# Antibody contacts with a DUF1579 domain-containing protein

The target was a DUF1579 domain-containing protein from the Bacteroidota/Chlorobiota group: MKKIFLLTVFMVAYSVNLQAQGASKEEMMKSWQAYMTPGEVHKMLNKYNGVWSEEVTMWMDPSAPPTKSKAKASNRMIFGGRYQESKHVGTMDGKLFEGMSILGYDNAKKMFQSTWIDNMGTGIMYMEGTWDEASKTIHFKGTCVNPSNGQDMMVREEYMIIDNNNHKLAMYMTMPGQPEMKSMEIMLKRMGKMPSKK

The starting Fv, numbered sequentially along each chain, was: VH: EVKLVESGGGLVKPGGSLKLSCTASGITISKYGFSWVRQIPEKRLEWVASIITQGNTFYPDSVKGRFTISRDNVRNILYLQMSSLRSEDTALYYCARDFRLDYWGQGTLVTVSS VL: DIVMTQAAFSNPVTLGTSASISCRSTKSLVDFFGKLKLYWYLQKPGQSPQLLIYQGTKRFSGVPDRFSSSGSGTDFTLRISRVEAEDVGVYYCAQTVGFPLTFGGGTKLEIK

Backbone model:
């Protein structure tokens, strides 16, 4: 009840503000409809539901060979096809690793928005992304905290859609006083769909 | 067995140039970073160059712009190109694997003297 | 630059007793991943340096367990229990948390 009421109040207040700015009623309704309605990007993300194998390569010491590990991601669209929830399970240093992302596309901003949380940290990593048609790649930018000093570091990701069954993620970090370096690479291969809930 | 062998040291006049080589066996150099470290005889160790697996290179201010680290992955050879040499560059030059510096060669002596 | 400081000589020791070698850094050697980027090397007379300890406390392959390292983010100690004649040489600490990579000035192990 309170959540429905707050949404209704927000929608009414937004409409009144647009009218005060001289926007036509038709333009306001069109803008709200576009914002509220899953579009072609959300349909694209829906194609990637299911279970994916992940071959993870990490460069924790850039002068040494990278370490390799495996994980699985379970992807599904939630809230009427508006967000992709991805749950990741693997092993790090012989212990269970768990991570979760929420990926959306804001129709008003025309940007991808992604969050990451896991069982190794206490923060939420946020990134914004744009599509590059030539490379079939989402280019994400954001920050993460450096736990040693509490300051933000720049993070860049390239999420390439190779085909419907094969994706590649490359993550780059910029350490203080150093050039940008690749920190992680993931080859994602479709295994199948999530099991049905019965 | 990992083995690193430096060569190319010698006597050179100030302002001159010299190219050092580090020949690796028992290891594929493209899979690792490498460093050059110099030592004034029986004194301090000084790092002078590194190259990482991704190809980025690093130098201290004392040699930046004068020294260039590179590698030939086909021949499995690491290089240090030195130019504008000064007397203070006189040292025994070692190549070593990665930032741990876990394997070292025996060194090649560079003497910069008039 | 991160300065690594060592005394030039250890206290002289009798064979079979313990020796301690100190190293201090001007900054913490803990990196972004929480790894301690402190390294110890031994240079025996007429030889190249050899790695003893990496990542603060881990012994390199083939290093006897009588070598150990302890310390905080800026103060470190290499301990040699039951010193042997083959342990004679100069001991260097080094850091790889930041550029330039830097070494201590070296500590010569003296035996009575």
């Amino acid at each position: 009840m309170k959540k429905i009421f707050l949404l209704t109040v927000f929608m009414v207040a937004y409409s009144v503000n647009l009218q005060a700015q001289g926007a036509s009623k038709e333009e306001m309704m069109k803008s709200w409809q576009a914002y509220m309605t899953p579009g072609e990007v959300h349909k694209m993300l829906n194609k990637y539901n299911g279970v994916w194998s992940e071959e993870v390569t990490m460069w924790m010491d850039p002068s040494a060979p990278p370490t390799k590990s495996k994980a699985k991601a379970s992807n599904r669209m939630i809230f009427g096809g508006r967000y992709q929830e991805s749950k990741h399970v693997g092993t790090m240093d012989g212990k269970l690793f768990e991570g979760m992302s929420i990926l959306g596309y804001d129709n008003a901003k025309k940007m991808f928005q992604s969050t990451w949380i896991d069982n190794m940290g206490t923060g939420i990593m946020y990134m914004e992304g744009t599509w590059d048609e030539a490379s079939k790649t989402i280019h994400f930018k954001g920050t993460c905290v450096n736990p040693s000093n509490g300051q933000d570091m720049m993070v860049r990701e390239e999420y390439m859609i190779i085909d419907n069954n094969n994706h590649k993620l490359a993550m780059y970090m910029t350490m203080p006083g150093q050039p940008e370096m690749k920190s992680m690479e993931i080859m994602l291969k479709r295994m199948g769909k999530m099991p049905s809930k019965k | 067995e990992v083995k690193l062998v430096e060569s190319g040291g010698g006597l050179v006049k100030p302002g001159g140039s010299l190219k050092l080589s580090c020949t690796a066996s028992g290891i594929t150099i493209s899979k690792y970073g490498f460093s050059w470290v110099r030592q004034i005889p029986e004194k301090r160790l000084e790092w002078v160059a590194s190259i990482i697996t991704q190809g980025n290179t690093f130098y201290p201010d004392s040699v930046k712009g004068r020294f260039t680290i590179s590698r030939d992955n086909v021949r499995n050879i690491l290089y240090l190109q030195m130019s504008s040499l000064r007397s203070e560059d006189t040292a025994l030059y070692y190549c070593a694997r990665d930032f741990r510096l876990d394997y070292w060669g025996q060194g090649t002596l560079v003497t910069v003297s008039s | 630059d991160i300065v690594m400081t060592q005394a030039a000589f250890s206290n002289p020791v009798t064979l079979g007793t313990s020796a301690s070698i100190s190293c201090r850094s001007t900054k913490s050697l803990v990196d972004f991943f929480g790894k301690l980027k402190l390294y110890w090397y031994l240079q025996k007379p007429g030889q190249s340096p050899q790695l003893l300890i990496y990542q603060g406390t881990k012994r390199f392959s083939g290093v006897p367990d009588r070598f150990s390292s302890s310390g905080s983010g800026t103060d470190f100690t290499l301990r040699i229990s039951r010193v042997e004649a083959e342990d004679v040489g100069v001991y260097y600490c080094a850091q790889t948390v930041g550029f330039p990579l830097t070494f201590g000035g070296g500590t010569k192990l003296e035996i009575k």

All structures and outcomes described here were computational predictions, untested by experiment.

## CDR-H2 and position 32 of each chain

The first candidate combined VH Q54N and N56D in CDR-H2. Q54 had packed against target K182 and hydrogen-bonded to its backbone, while N56 only grazed target P179–M181. Predicted affinity fell sharply, and the starting design remained the reference. No reliable binding mode emerged; the shorter asparagine may have missed the backbone, or the added charge may have been unfavorable.

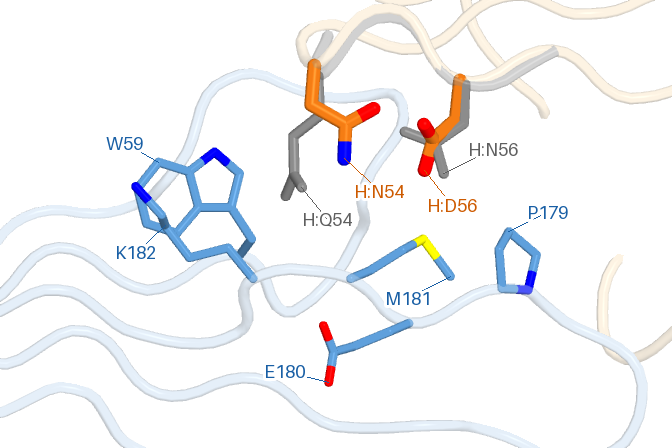
VH Q54N and N56D, overlaid on the reference pose near target P179–K182, with old side chains gray, new ones orange and target residues blue. The close-ups each come from a single predicted structure, whose polar contacts are dashed; the discussion ignores those that don't recur across predictions.

The next candidate joined VH Q54L to VH Y32F and VL F32L. VH Y32, in CDR-H1, had rested on target P65, and VL F32, in CDR-L1, on target C144, P147, M153 and M173. Against the reference, these edits greatly lowered modelled affinity. The complex could not be placed with confidence. Leucine cannot form glutamine's side-chain hydrogen bonds, one possible cause among three changes.

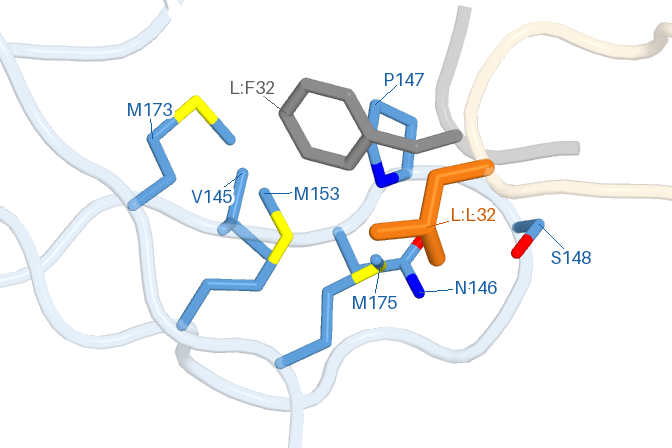
VL F32L beside target P147, M153 and M173.

VH Y32H, VH Q54D and VL F32Y put more polar residues at the same three sites. The predicted verdict was much worse. Again there was no dependable pose, and the shared replacement of Q54 was suggestive without being conclusive.

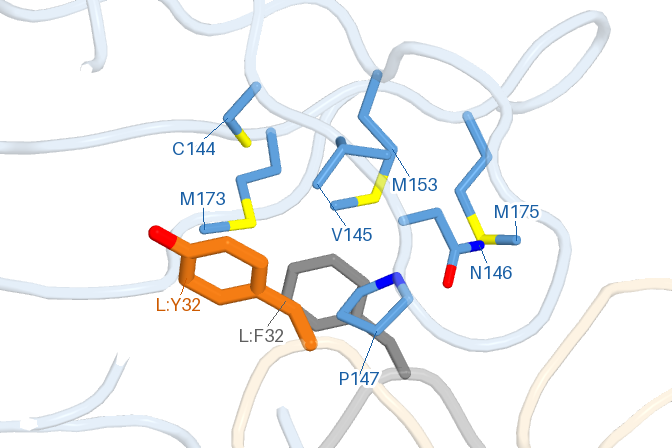
VL F32Y beside target C144, P147, M153 and M173.

## The phenylalanines of CDR-H3 and CDR-L3

VH F99K replaced a CDR-H3 ring that lay against target P62 and S63, at a position whose backbone also hydrogen-bonded to S63. This variant was expected to bind far less tightly than the reference. Its orientation was uncertain, and a flexible, charged lysine was probably a poor substitute for the flat nonpolar surface.

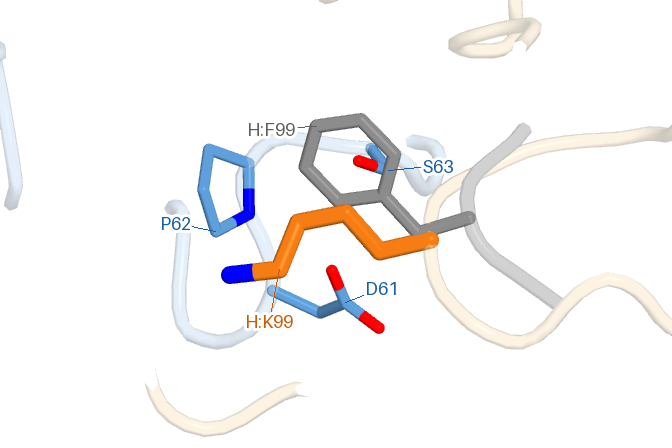
VH F99K beside target D61, P62 and S63.

VL F99D altered the CDR-L3 residue that packed on target Q178. The prediction was a severe reduction in binding. No convincing complex formed, plausibly because a short carboxylate offers little packing surface and is costly to shield from water.

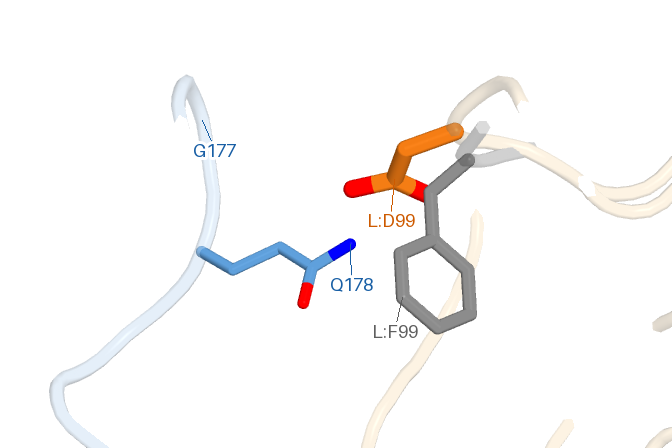
VL F99D, overlaid on the reference pose near target G177 and Q178.

## Around the target's W59–P65 loop

VH Y32R was paired with VH T53G. Y32 had contacted target P65, and T53, in CDR-H2, had hydrogen-bonded to target P62 through both backbone and side chain. Predicted affinity dropped steeply. With no trustworthy pose, the lost ring, lost hydroxyl and added flexibility all remained possible explanations.

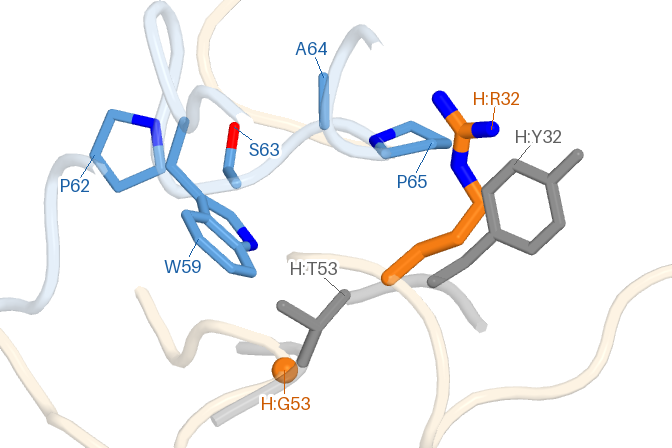
VH T53G and Y32R beside target P62–P65.

VH T53W and VL F99Q changed the residues facing target P62 and Q178, respectively. Relative to the reference, computed affinity was far lower. The binding mode was unresolved; tryptophan may have crowded the loop, while glutamine removed a ring whose replacement by aspartate had already been costly.

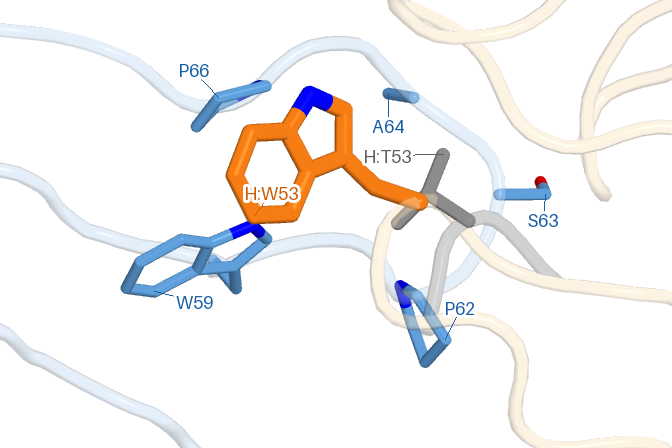
VH T53W beside target W59 and P62–A64.

VH Y32W and VL F33Y exchanged the aromatics touching target P65 and M60, respectively. The predicted verdict was better, and this candidate became the reference. VH W32 covered target A64 as well as P65, VH T53 gained packing on A64, and VL Y33 stayed on M60. The broader indole probably suited this small nonpolar patch, although the two edits were not separated.

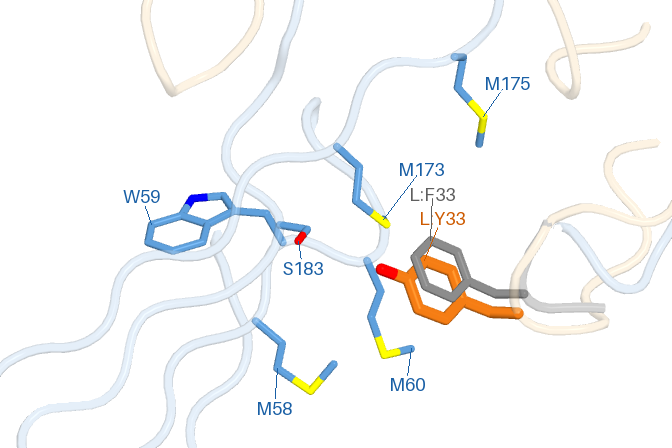
VL F33Y beside target W59, M60 and M173.

## The light-chain loops and CDR-H2

Three VL edits followed: D31N, F32M and G98F. In CDR-L1, D31 had brushed target S148, and F32 had packed on target C144, N146, P147, M153 and M173; G98, in CDR-L3, had scarcely reached target Q178. The variant was expected to bind more tightly, and all three edits were carried forward.

VL N31 made only glancing contacts, and M32 kept just the two methionines. VL F98 now packed on target Q178, while VL F99 shifted onto target P179 and hydrogen-bonded to Q178 through its own backbone. VH T53 gained target S63, and VH I52 lost target M181. Better coverage of the Q178 loop may have outweighed the losses, but no single edit could be credited.

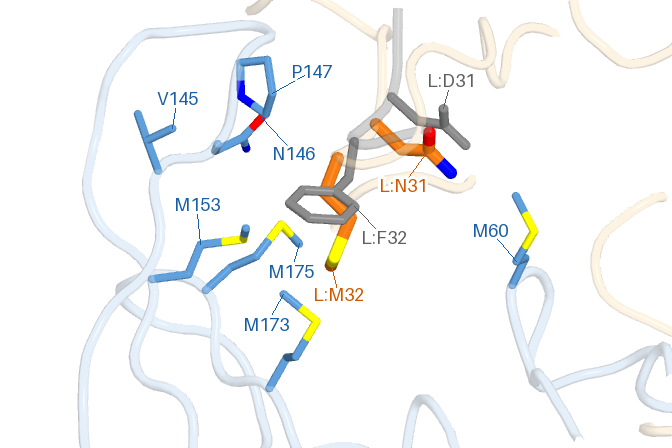
VL F32M and D31N beside target M60, N146, M153 and M173.

VH I52V shortened a CDR-H2 residue packed on target P62, and VL K37T replaced a CDR-L1 lysine lying just within reach of target D61. The pair was predicted to reduce binding and was set aside. VH V52 touched target P62 and M181, but VL T37 had no stable partner, and VL F98 and F99 lost their contacts with target Q178 and P179. Removing a positive charge near D61 may have loosened the light chain.

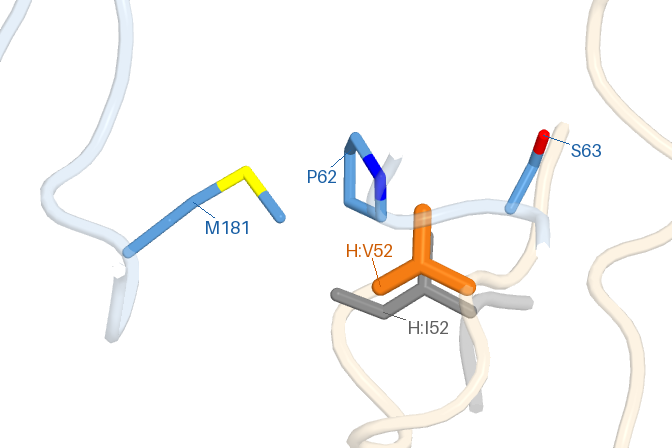
VH I52V beside target P62, S63 and M181.

VH Q54E was combined with VL Y33N. Q54 now packed on target W59 as well as engaging K182, and Y33 lay on target M60. Predicted affinity went down markedly. No clear pose remained. Glutamate matches glutamine in length but cannot donate a hydrogen bond, and asparagine offers methionine much less surface than a ring; either could have mattered.

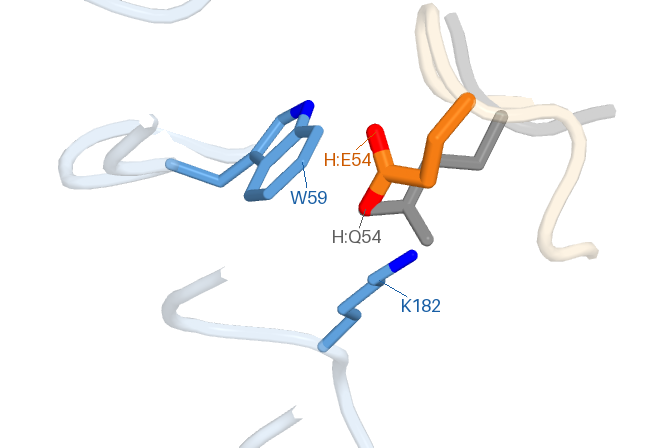
VH Q54E beside target W59 and K182.

VH Q54N returned alongside VL F98V and F99L, whose original rings covered target Q178, P179 and M181. Compared with the reference, modelled affinity was much lower. The complex was again poorly defined, so the smaller aliphatic side chains could not be judged apart from the loss of Q54.

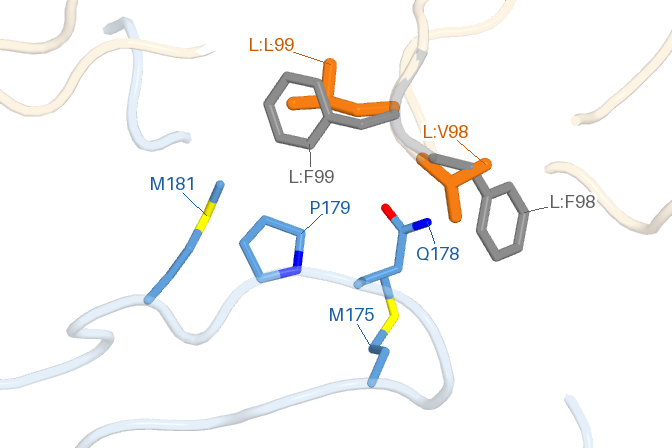
VL F99L and F98V, overlaid on the reference pose near target Q178, P179 and M181.

## Heavy-chain contacts at target P62–A64

VH D98M changed a CDR-H3 aspartate packed against target S63. The predicted verdict was better, and the edit entered the reference. M98 still packed on S63. VH T53 traded packing on S63 for hydrogen bonds to the target backbone at S63 and A64, and VH F99 exchanged target P62 for D61. Removing a negative charge near the D61-bearing loop may have let it settle more favorably.

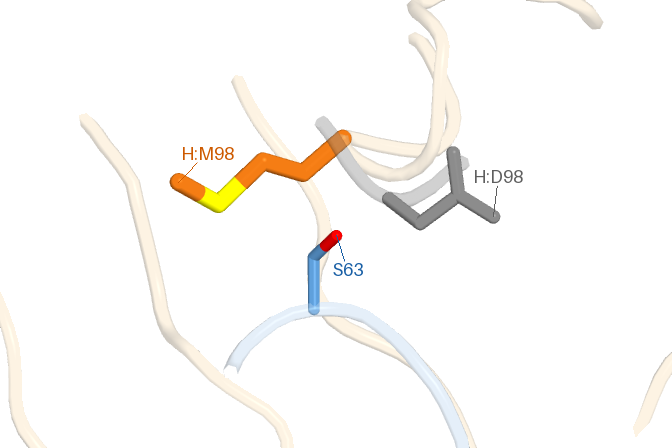
VH D98M beside target S63.

VH T53V and F99K addressed that same loop. T53 had bonded to the backbone of target P62–A64, while F99 had packed on target D61, S63 and A64 and bonded to S63. This variant was expected to bind less tightly and was not kept. V53 retained its main-chain bond to P62 and packed on S63 and A64, but lacked the hydroxyl's bonds; K99 only packed on S63. Both losses probably contributed, although the contacts did not explain why this pair cost less than F99K alone had earlier.

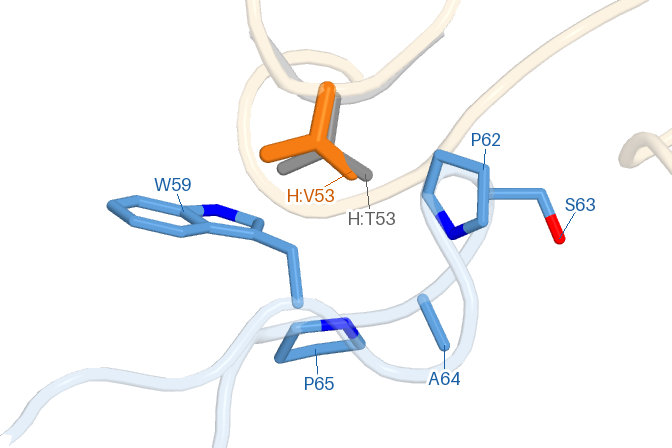
VH T53V beside target P62–P65.

VH T53V was also paired with VH I52T, at the isoleucine resting on target P62. The prediction was a large reduction in binding. T52 still touched P62, and V53 again lacked side-chain hydrogen bonds. VH F99 lost target D61, and VL V30 lost its packing and backbone bond with target S148. Swapping the polar and nonpolar character of these neighbors may have disturbed the seating of both chains.

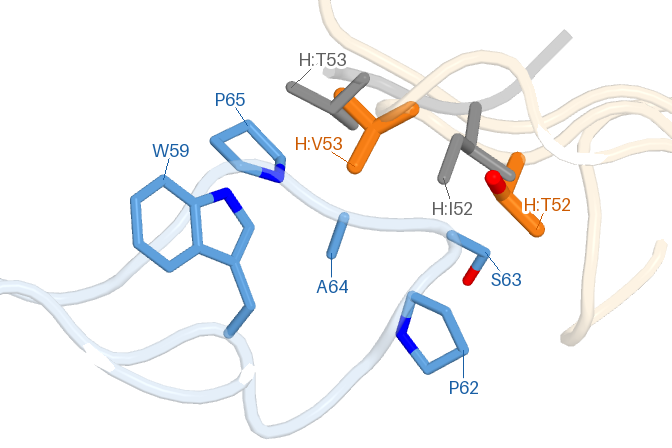
VH T53V and I52T beside target P62–P65.

## The interface as a whole

The best design carried VH Y32W and D98M with VL D31N, F32M, F33Y and G98F. It was predicted to bind far better than the starting Fv, through a confidently modelled interface.

Its sequence was: VH: EVKLVESGGGLVKPGGSLKLSCTASGITISKWGFSWVRQIPEKRLEWVASIITQGNTFYPDSVKGRFTISRDNVRNILYLQMSSLRSEDTALYYCARMFRLDYWGQGTLVTVSS VL: DIVMTQAAFSNPVTLGTSASISCRSTKSLVNMYGKLKLYWYLQKPGQSPQLLIYQGTKRFSGVPDRFSSSGSGTDFTLRISRVEAEDVGVYYCAQTVFFPLTFGGGTKLEIK

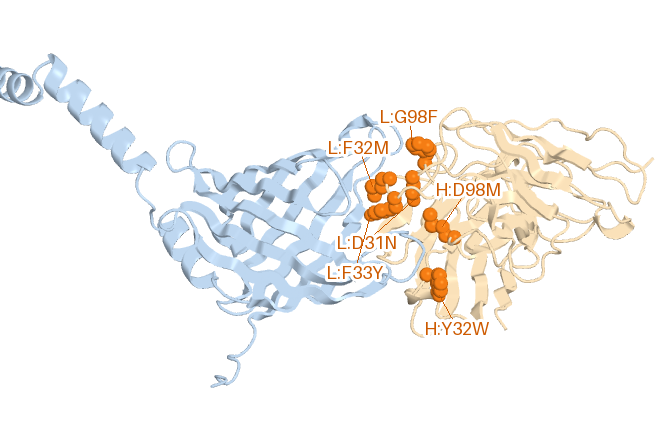
The final complex, with the target pale blue, the binder pale orange and side chains differing from the start as orange spheres.

The predictions favored gripping the target's W59–P65 loop with both packing and hydrogen bonds. The preferred set was tryptophan at VH 32, isoleucine at VH 52, threonine at VH 53 for the loop backbone, methionine rather than aspartate at VH 98, and phenylalanine at VH 99. Glutamine at VH 54 linked target W59 and K182; every candidate replacing it fared much worse, though none changed it alone.

In VL, the models favored methionine at 32 against target M153 and M173, an aromatic at 33 against target M60, and phenylalanines at 98 and 99 over target Q178, P179 and M181. VL K37 formed a salt bridge with target D61 in the best design. The clearest things to avoid, each tested alone, were lysine at VH 99 and aspartate at VL 99. Evidence from combined edits also argued against losing the VH 53 hydroxyl, the VH 54 amide or the VL 37 charge.